Target, the penicillinase repressor of Floricoccus (possibly a single domain of it): MQKINPKELEILDILWNKAVPMTSKDILEADSNLVMSTIQSTLKKLLKKELVVVDGITYSGTVLTRTYVPTLSQEEFVLNQYKGLDAKNLVSLLIANTDESNRKATISEIDKIVKEAKKSL

Starting antibody Fv: VH: EVQLVESGGGLVQPGGSLRLSCAASGFTVSRYRMHWVRQAPGKGLEWVASIRYRVSRKYYADSVKGRFTISADTSKNTAYLQMNSLRAEDTAVYYCARLTPLTSEDGVLALDYWGQGTLVTVSS VL: DIQMTQSPSSLSASVGDRVTITCRASQSISDYLAWYQQKPGKAPKLLIYSASTLQSGVPSRFSGSRSGTDFTLTISSLQPEDFATYYCQQSGFTRPTFGQGTKVEIK

Structure prediction before any mutation:
């Protein structure tokens, strides 16, 4: 299990939830509890851990700055952190924790995934 | 070792469709921004489309927007270019290329590996 | 879109000559510029990234430099295998753009 400190996870969570390439300023605007120096130092640590990468450059105002994206989806990150997860239990819990208004659609999407997977057996 | 292999090119009539594939080995396509770059006979390089799968971001050149769709299938480690409403000016060799990963502040933003290309000819 | 203006469009030089190719960006791109070599019938090959860093396996006679929005590829002593077309490319922004190319002919 890779050690991830709380601020690293906080920034990863922002990146996963926004699901777009983000500048340090974008991250600052998404979470008022962070300050820019903490964001920048935390991004350096995440780069070193290969949990984020630079996607490109853009303007932030008149200043040319880097954009960041995660290297893993949130689901991939969780599976890498916890190797002993039981697929049956995990799927059951995900369905049970889905809002009732969305549960039928979620089950239908999972069914499609299972049907597609069966074709490669 | 990193390899990219394009396929799906051929002769097609104007208005027709083709789907190009870029099969990757030695790396995972979902961790990289993937590009399609084309070169018309005797002409220079023209960027066509790119995808970064994990953030669901797709970008297109104006000349192909609305006609071409880039996608990826992570289970097959393959990027695709669906080309619809083809025109004579789409005739080119189509290259698949990978943008280098940036794991540090001094990282590389360049197309470090290219496939050998697949020829698309749009002619009646 | 960022325009990359490359010059000259072609040149002829002798083996051993110093060759210089220039590329100008229409706006600041920092150091996010790459140079590619393409031989006839082959895919492009990355030579230089980050304006001045040689890709692994590229001969040391190739070098790149930047002055503001002006970028230069230099071949210090041209070799017969350097017959090719060279492209600059900005790759930092969402929509990458290439220069129109420079064909180097060896006499």
């Amino acid at each position: 299990m890779q050690k991830i400190n709380p601020k690293e996870l906080e920034i990863l969570d922002i990146l996963w939830n926004k699901a777009v390439p983000m500048t340090s300023k974008d991250i600052l605007e998404a979470d008022s509890n962070l300050v820019m120096s903490t964001i920048q130092s935390t991004l350096k640590k995440l780069l070193k851990k290969e949990l984020v990468v630079v996607d490109g450059i853009t303007y932030s105002g008149t200043v040319l700055t880097r954009t960041y994206v995660p290297t893993l989806s949130q689901e991939e990150f969780v599976l890498n952190q916890y190797k002993g997860l039981d697929a049956k239990n995990l799927v059951s819990l995900l369905i049970a924790n889905t809002d009732e208004s969305n549960r039928k659609a979620t089950i239908s999407e999972i069914d499609k995934i299972v049907k597609e997977a069966k074709k490669s057996l | 070792e990193v390899q990219l292999v394009e396929s799906g090119g051929g002769l097609v009539q104007p208005g027709g469709s083709l789907r190009l594939s870029c099969a990757a080995s030695g790396f995972t396509v979902s961790r990289y921004r993937m590009h399609w770059v084309r070169q018309a006979p005797g002409k220079g390089l023209e960027w066509v489309a790119s995808i970064r799968y994990r953030v669901s971001r797709k970008y297109y050149a104006d000349s192909v927007k609305g006609r071409f769709t880039i996608s990826a299938d992570t289970s097959k480690n393959t990027a695709y270019l669906q080309m619809n409403s083809l025109r004579a000016e789409d005739t080119a060799v189509y290259y698949c290329a990978r943008l280098t990963p940036l794991t540090s502040e001094d990282g590389v933003l360049a197309l470090d590996y290219w496939g050998q290309g697949t020829l698309v000819t749009v002619s009646s | 879109d960022i325009q990359m203006t490359q010059s000259p469009s072609s040149l002829s030089a002798s083996v051993g000559d110093r060759v210089t190719i220039t590329c100008r960006a229409s706006q600041s791109i920092s150091d996010y510029l790459a140079w590619y070599q393409q031989k006839p019938g082959k895919a492009p090959k990355l030579l230089i990234y980050s304006a001045s860093t040689l890709q692994s396996g590229v001969p040391s006679r190739f070098s790149g430099s930047r002055s503001g929005t002006d970028f230069t590829l230099t071949i210090s002593s041209l070799q017969p295998e350097d017959f090719a077309t060279y492209y600059c490319q900005q790759s930092g922004f969402t929509r990458p753009t290439f220069g129109q190319g420079t064909k180097v002919e060896i006499k």

The site centres on target strands spanning V52 to Y59 and L64 to P70, flanked by loops at A19 to P21 and T71 to S73 and by helical residues such as K44 and E76. Initially, heavy-chain loops meet D55, V69 and their surroundings, while light-chain loops meet I57, Y59, L64 and R66. Numbering is sequential along each chain, not by an antibody scheme. All structures and binding outcomes here are computed predictions, not measurements.

## Design 1: CDR-H2 and CDR-L1

What do heavy-chain R54V and light-chain I29Y do together? They are predicted to boost binding. Heavy-chain R54 forms a salt bridge with target E76 and a hydrogen bond to the T71 backbone. Valine gives up both and nestles against target P70, L72 and S73, suggesting that a compact nonpolar group suits this loop. Light-chain Y29, like the isoleucine, only grazes the target. Neither substitution earns the credit alone, and both enter the current lead.

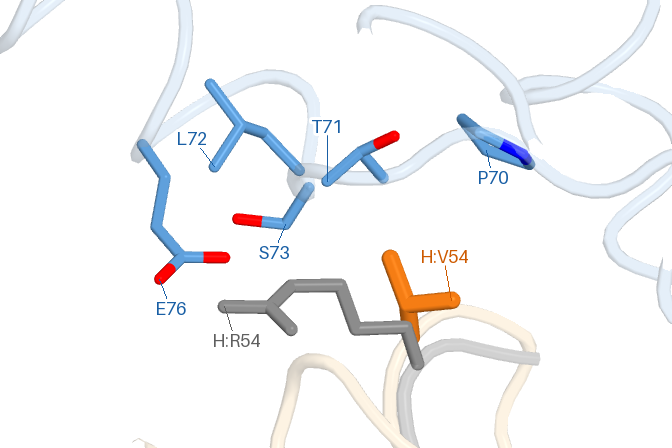
Heavy-chain R54V beside target P70 to S73 and E76, with the old side chain gray, the new one orange and the target blue. Throughout, dashed lines are the polar contacts of just the one model drawn; a bond that most other predictions lack is treated as absent in the text.

## Design 2: CDR-H3 and CDR-L3

How does heavy-chain P101L fare with light-chain F93Y? The predicted effect is negative. Leucine keeps the proline's contact with target V53. Tyrosine still touches target I57 and L64 but loses the phenylalanine's hold on T58 and Y59. Its hydroxyl may fit this largely nonpolar patch poorly, though removing proline could also loosen CDR-H3. Both are dropped.

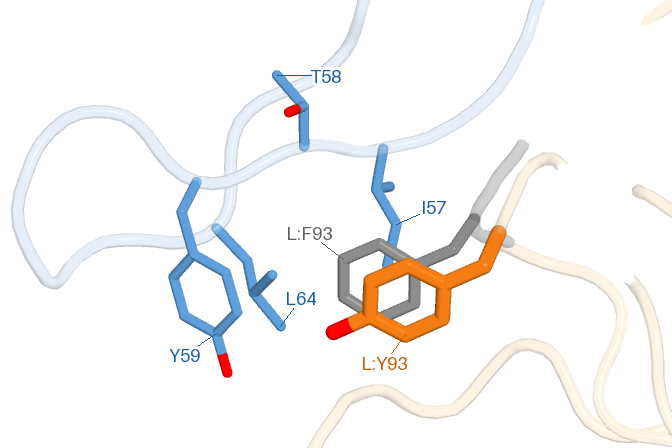
Light-chain F93Y near target I57, T58, Y59 and L64.

## Design 3: A ring and an acid

What follows from heavy-chain T103F with light-chain F93E? The pair is predicted to diminish binding sharply and is discarded. Heavy-chain F103 reaches target E50, V53 and T71, where threonine only brushes L47 and V53. Light-chain E93, however, loses all steady contact. Trading an aromatic ring for a charge beside target I57, Y59 and L64 is a likely cost, though not one tested separately.

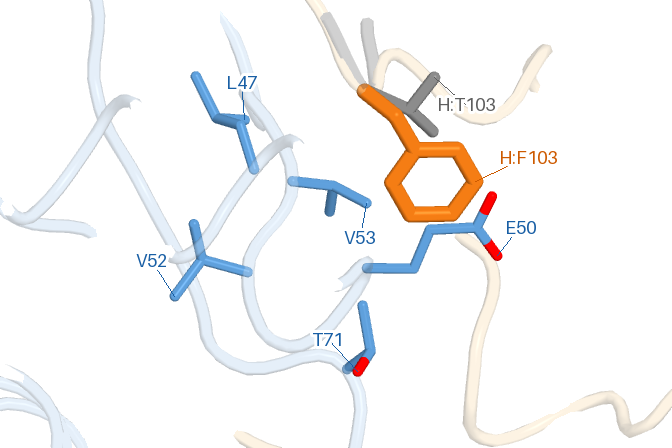
Heavy-chain T103F near target L47, E50, V52, V53 and T71.

## Design 4: The base of CDR-H3

What does heavy-chain L99Q change? Predicted binding holds level, and leucine stays. Glutamine makes a hydrogen bond to the target D55 backbone, where leucine has no lasting contact, and heavy-chain S56 gains bonds to target A19. New hydrogen bonds may merely replace those made with water.

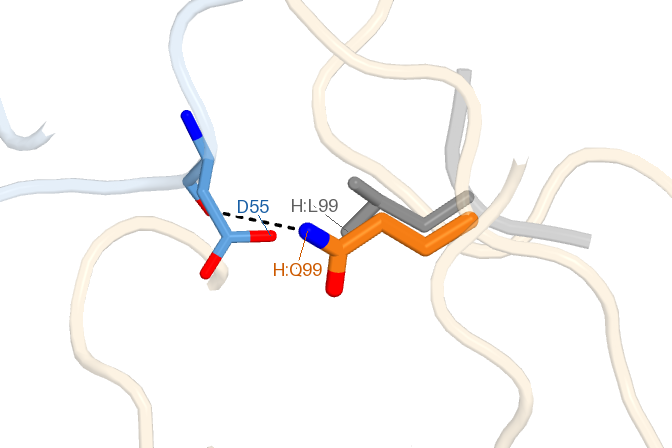
Heavy-chain L99Q beside target D55.

## Design 5: Heavy-chain position 103

And heavy-chain T103L by itself? It is predicted to diminish binding, so threonine remains. Leucine rests against target E50, while heavy-chain L109 loses its contact with target G56. The larger side chain may shift CDR-H3 while gaining little from an acidic neighbour.

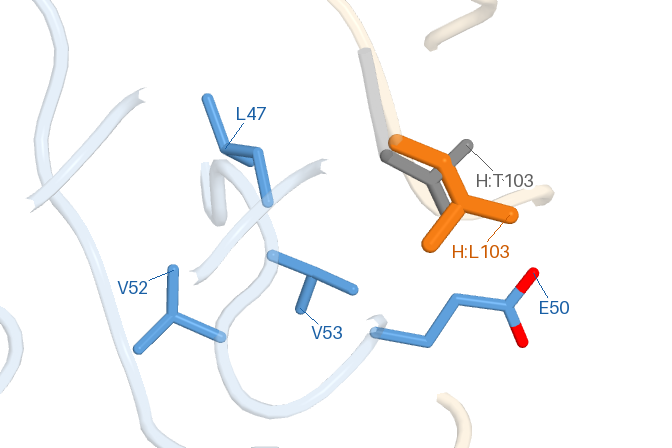
Heavy-chain T103L near target L47, E50, V52 and V53.

## Design 6: CDR-H1 and CDR-H3

What happens with heavy-chain R33Y and L109Q? The predicted effect is strongly negative, and neither is kept. In the current lead, heavy-chain R33 holds target D55 by a salt bridge and a backbone hydrogen bond, and L109 lies against target G56. The new complex cannot be modelled reliably, so its contacts are unknown. Lost charge pairing and lost nonpolar packing are both plausible causes.

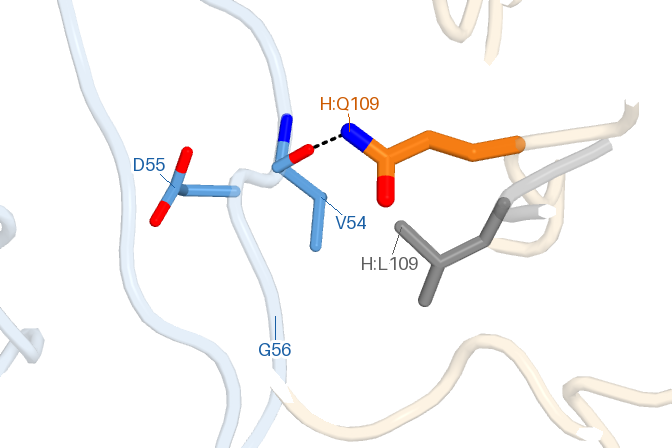
Heavy-chain L109Q near target V54, D55 and G56.

## Design 7: Branched side chains

How do heavy-chain V54I and L102V compare? Predicted binding is essentially unchanged, as is the current lead. Isoleucine keeps target L72 and S73 and trades P70 for T71. Heavy-chain V102, like leucine, packs against target V54 and bonds to it backbone to backbone. Both positions seem to tolerate a modest change in size.

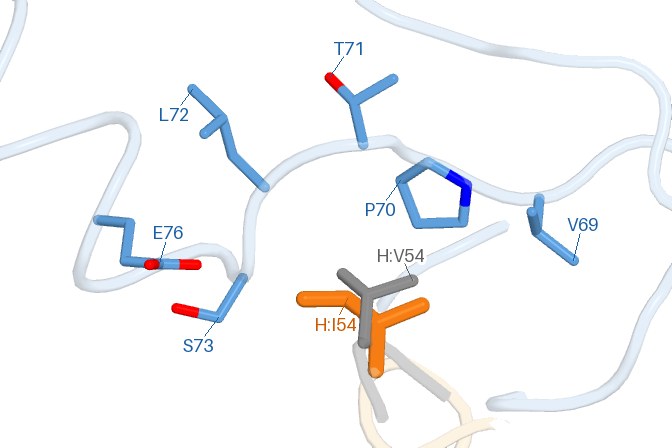
Heavy-chain V54I beside target V69 to S73 and E76.

## Design 8: Tyrosine and asparagine

What comes of heavy-chain R52Y with L102N? A steep fall in predicted binding rules the pair out. Tyrosine retains the arginine's contact with target V69 but cannot form its salt bridge to D55. Asparagine preserves the leucine's contacts with target V54. The missing bridge is the clearest suspect, although other heavy-chain contacts, with target V53, G56 and S73, also disappear.

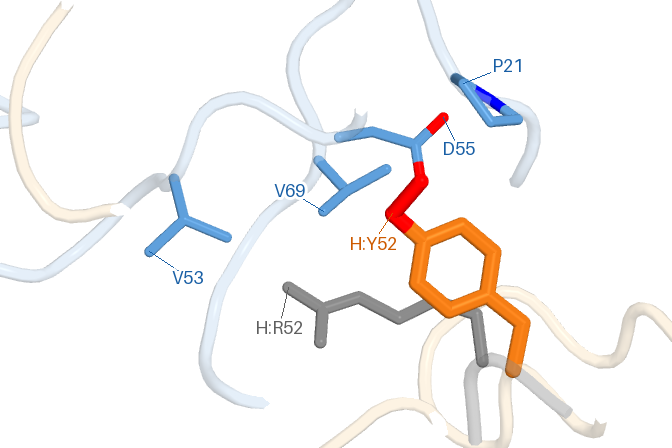
Heavy-chain R52Y near target P21, V53, D55 and V69.

## Design 9: Heavy-chain position 33

What does heavy-chain R33K do? It is predicted to boost binding and joins the current lead. Lysine keeps the salt bridge to target D55 while losing the arginine's backbone hydrogen bond. Elsewhere, heavy-chain R31 gains a salt bridge to target E76 and heavy-chain S56 bonds to target A19, as some nearby packing is lost. The slimmer cation may let the loops settle better while still pairing with the acid.

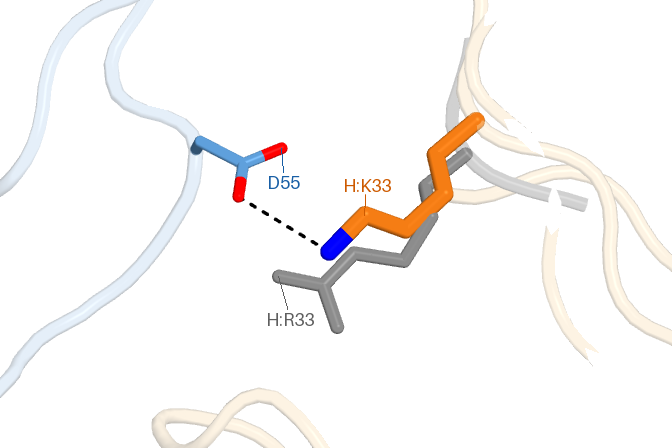
Heavy-chain R33K beside target D55.

## Design 10: Heavy-chain position 55

How does heavy-chain V55I fare? The predicted effect is neutral, so valine stays. Valine touches target P21 and V69, whereas isoleucine spreads over A19, V20, P21 and P70. Heavy-chain S56 loses its bonds to target A19 and R57 gains one, so the changes may simply offset each other.

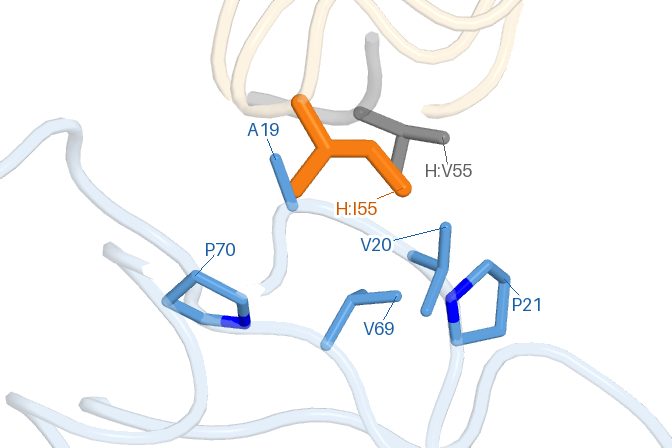
Heavy-chain V55I near target A19, V20, P21, V69 and P70.

## Design 11: Heavy-chain position 52

What about heavy-chain R52K? This substitution is predicted to diminish binding greatly and is rejected. Lysine still touches target V69, but the salt bridge to D55 vanishes, as it does with tyrosine. Positive charge alone is evidently insufficient: this position probably needs the reach and broad hydrogen-bonding tip of arginine.

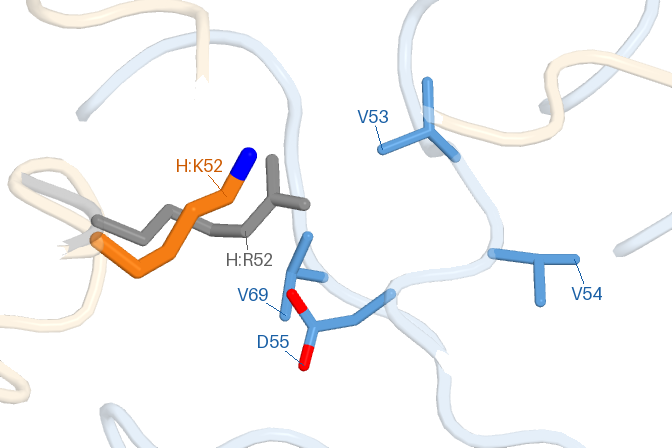
Heavy-chain R52K near target V53, V54, D55 and V69.

## Design 12: The acids of CDR-H3

What results from heavy-chain E105D and D106W? The predicted effect is negative, and both are set aside. Heavy-chain E105 makes a backbone-mediated hydrogen bond with target R66, whereas the shorter aspartate only skims K44. Tryptophan finds no steady partner, losing even the faint contact of heavy-chain D106 with R66. The loop may sit less well against these basic residues, but either substitution could be responsible.

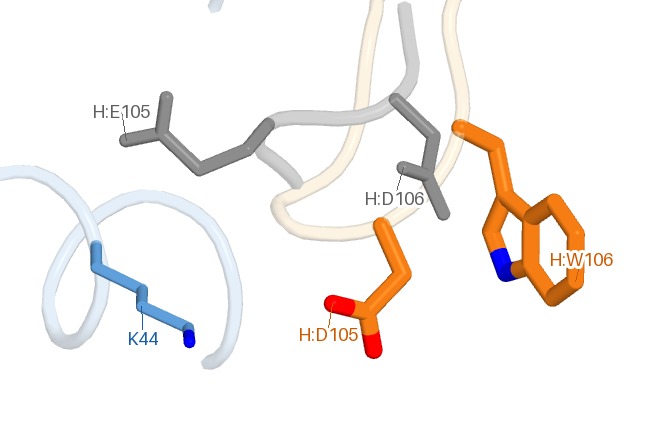
Heavy-chain E105D and D106W near target K44, with the old binder laid onto the new pose.

## Design 13: Neighbours in CDR-H3

What do heavy-chain L102Y and T103V do together? They leave predicted binding about where it is and are not adopted. Tyrosine loses the leucine's contact with target V54, while valine picks up target E50. Leucine at heavy-chain 103 also touches E50 yet fares poorly, so valine's threonine-like size may be what makes it tolerable.

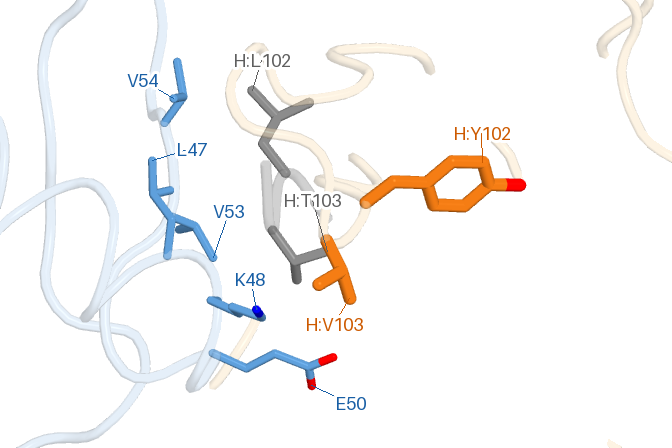
Heavy-chain L102Y and T103V near target L47, K48, E50, V53 and V54.

## Design 14: Valine and arginine

How does heavy-chain L102V fare with light-chain Y32R? There is no appreciable predicted change, and the current lead stands. Valine maintains contact with target V54. Arginine forfeits the tyrosine's packing on target I57 and its hydrogen bond to R66, and puts like charges close together. Light-chain Y29 now meets I57, which may compensate, but the contacts do not fully explain this tolerance.

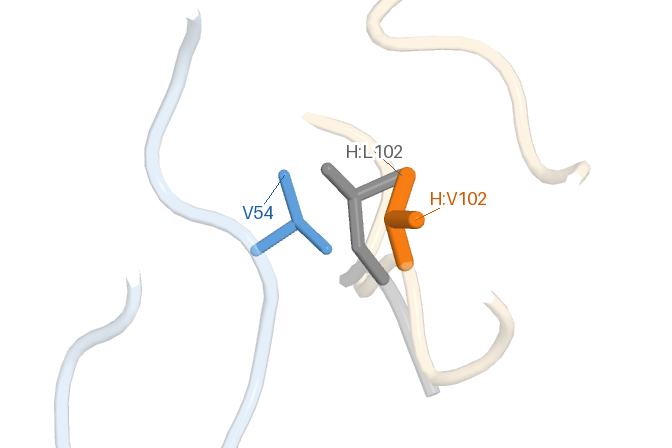
Heavy-chain L102V beside target V54.

## Design 15: Heavy-chain position 104

What does heavy-chain S104D bring? Its predicted effect is negligible, and serine is retained. Serine just brushes target L47, and aspartate just brushes R66. Opposite charges probably offer little without a close pairing.

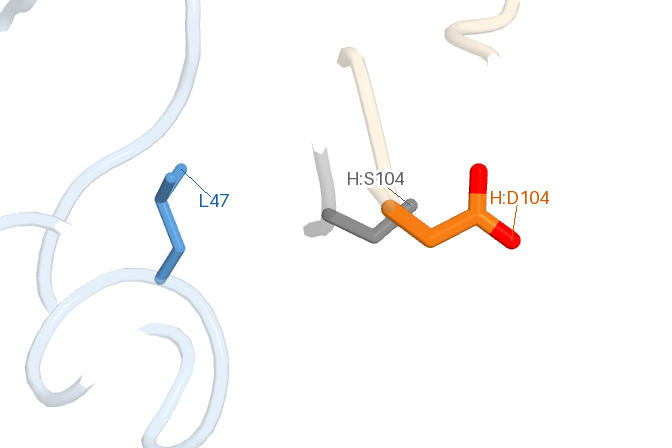
Heavy-chain S104D near target L47.

## Design 16: CDR-H2 and CDR-L3

What follows from heavy-chain V55L and light-chain F93K? Together they are predicted to diminish binding severely, and neither is carried forward. Leucine adds target A19, V20 and P70 to the valine's contacts. Lysine abandons target I57, Y59 and L64 and touches only T58. As with glutamate, a charge seems ill suited to this patch, although the leucine may share the blame.

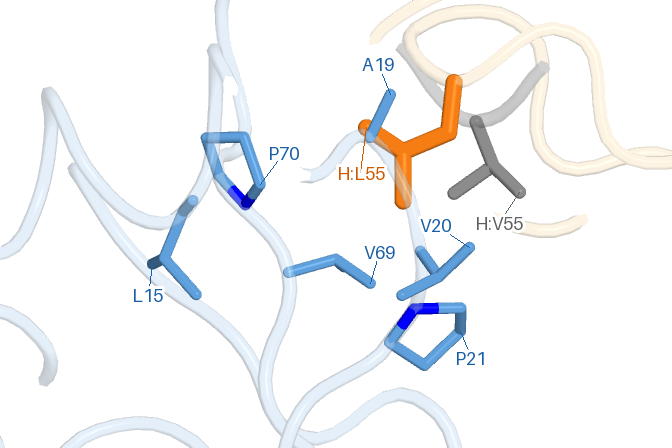
Heavy-chain V55L near target L15, A19, V20, P21, V69 and P70.

## Design 17: Aromatics in the heavy chain

What do heavy-chain T28F and L102Y change? Predicted binding is much the same, so the current lead remains. Neither threonine nor phenylalanine at heavy-chain 28 settles on the target, and tyrosine touches target V53 instead of V54. Aromatic bulk apparently adds little here.

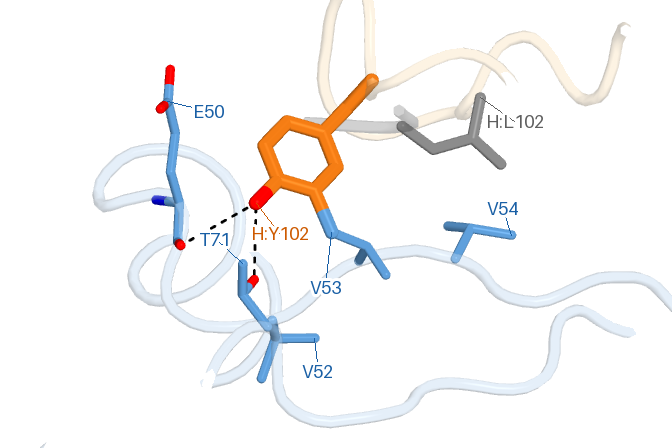
Heavy-chain L102Y near target E50, V52, V53, V54 and T71.

## What the target wants

The best overall is design 9, carrying heavy-chain R33K and R54V and light-chain I29Y. It is predicted to bind far better than the start, with moderate confidence in the modelled interface.

Its sequence: VH: EVQLVESGGGLVQPGGSLRLSCAASGFTVSRYKMHWVRQAPGKGLEWVASIRYVVSRKYYADSVKGRFTISADTSKNTAYLQMNSLRAEDTAVYYCARLTPLTSEDGVLALDYWGQGTLVTVSS VL: DIQMTQSPSSLSASVGDRVTITCRASQSYSDYLAWYQQKPGKAPKLLIYSASTLQSGVPSRFSGSRSGTDFTLTISSLQPEDFATYYCQQSGFTRPTFGQGTKVEIK

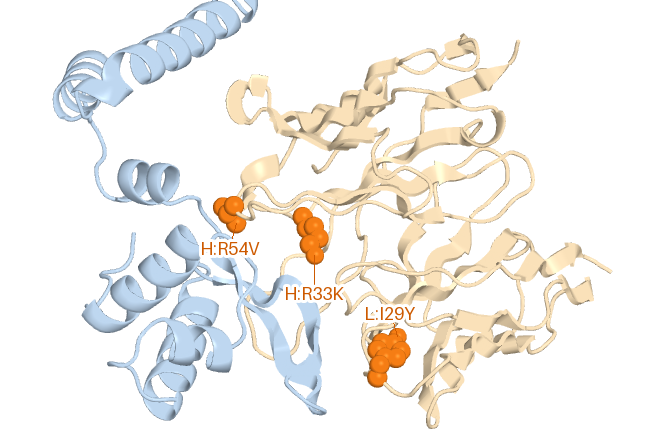
The whole final complex, with the target pale blue, the binder pale orange and the side chains that differ from the start as orange spheres.

The predictions favor flanking target D55 with positive charges, specifically arginine at heavy-chain 52 and lysine at heavy-chain 33. They also favor phenylalanine at light-chain 93, against target I57, Y59 and L64, though every replacement there comes with a second substitution. Valine or isoleucine suits heavy-chain 54, beside target L72 and S73, and heavy-chain 55, beside target P21. Heavy-chain E105 near target R66 and L109 against target G56 appear worth keeping, while heavy-chain 102 accepts leucine, valine or tyrosine.

The predictions argue against breaking either D55 salt bridge, placing polar or charged groups at light-chain 93, or adding bulk at heavy-chain 103. Extra contacts alone are no guarantee of better predicted binding.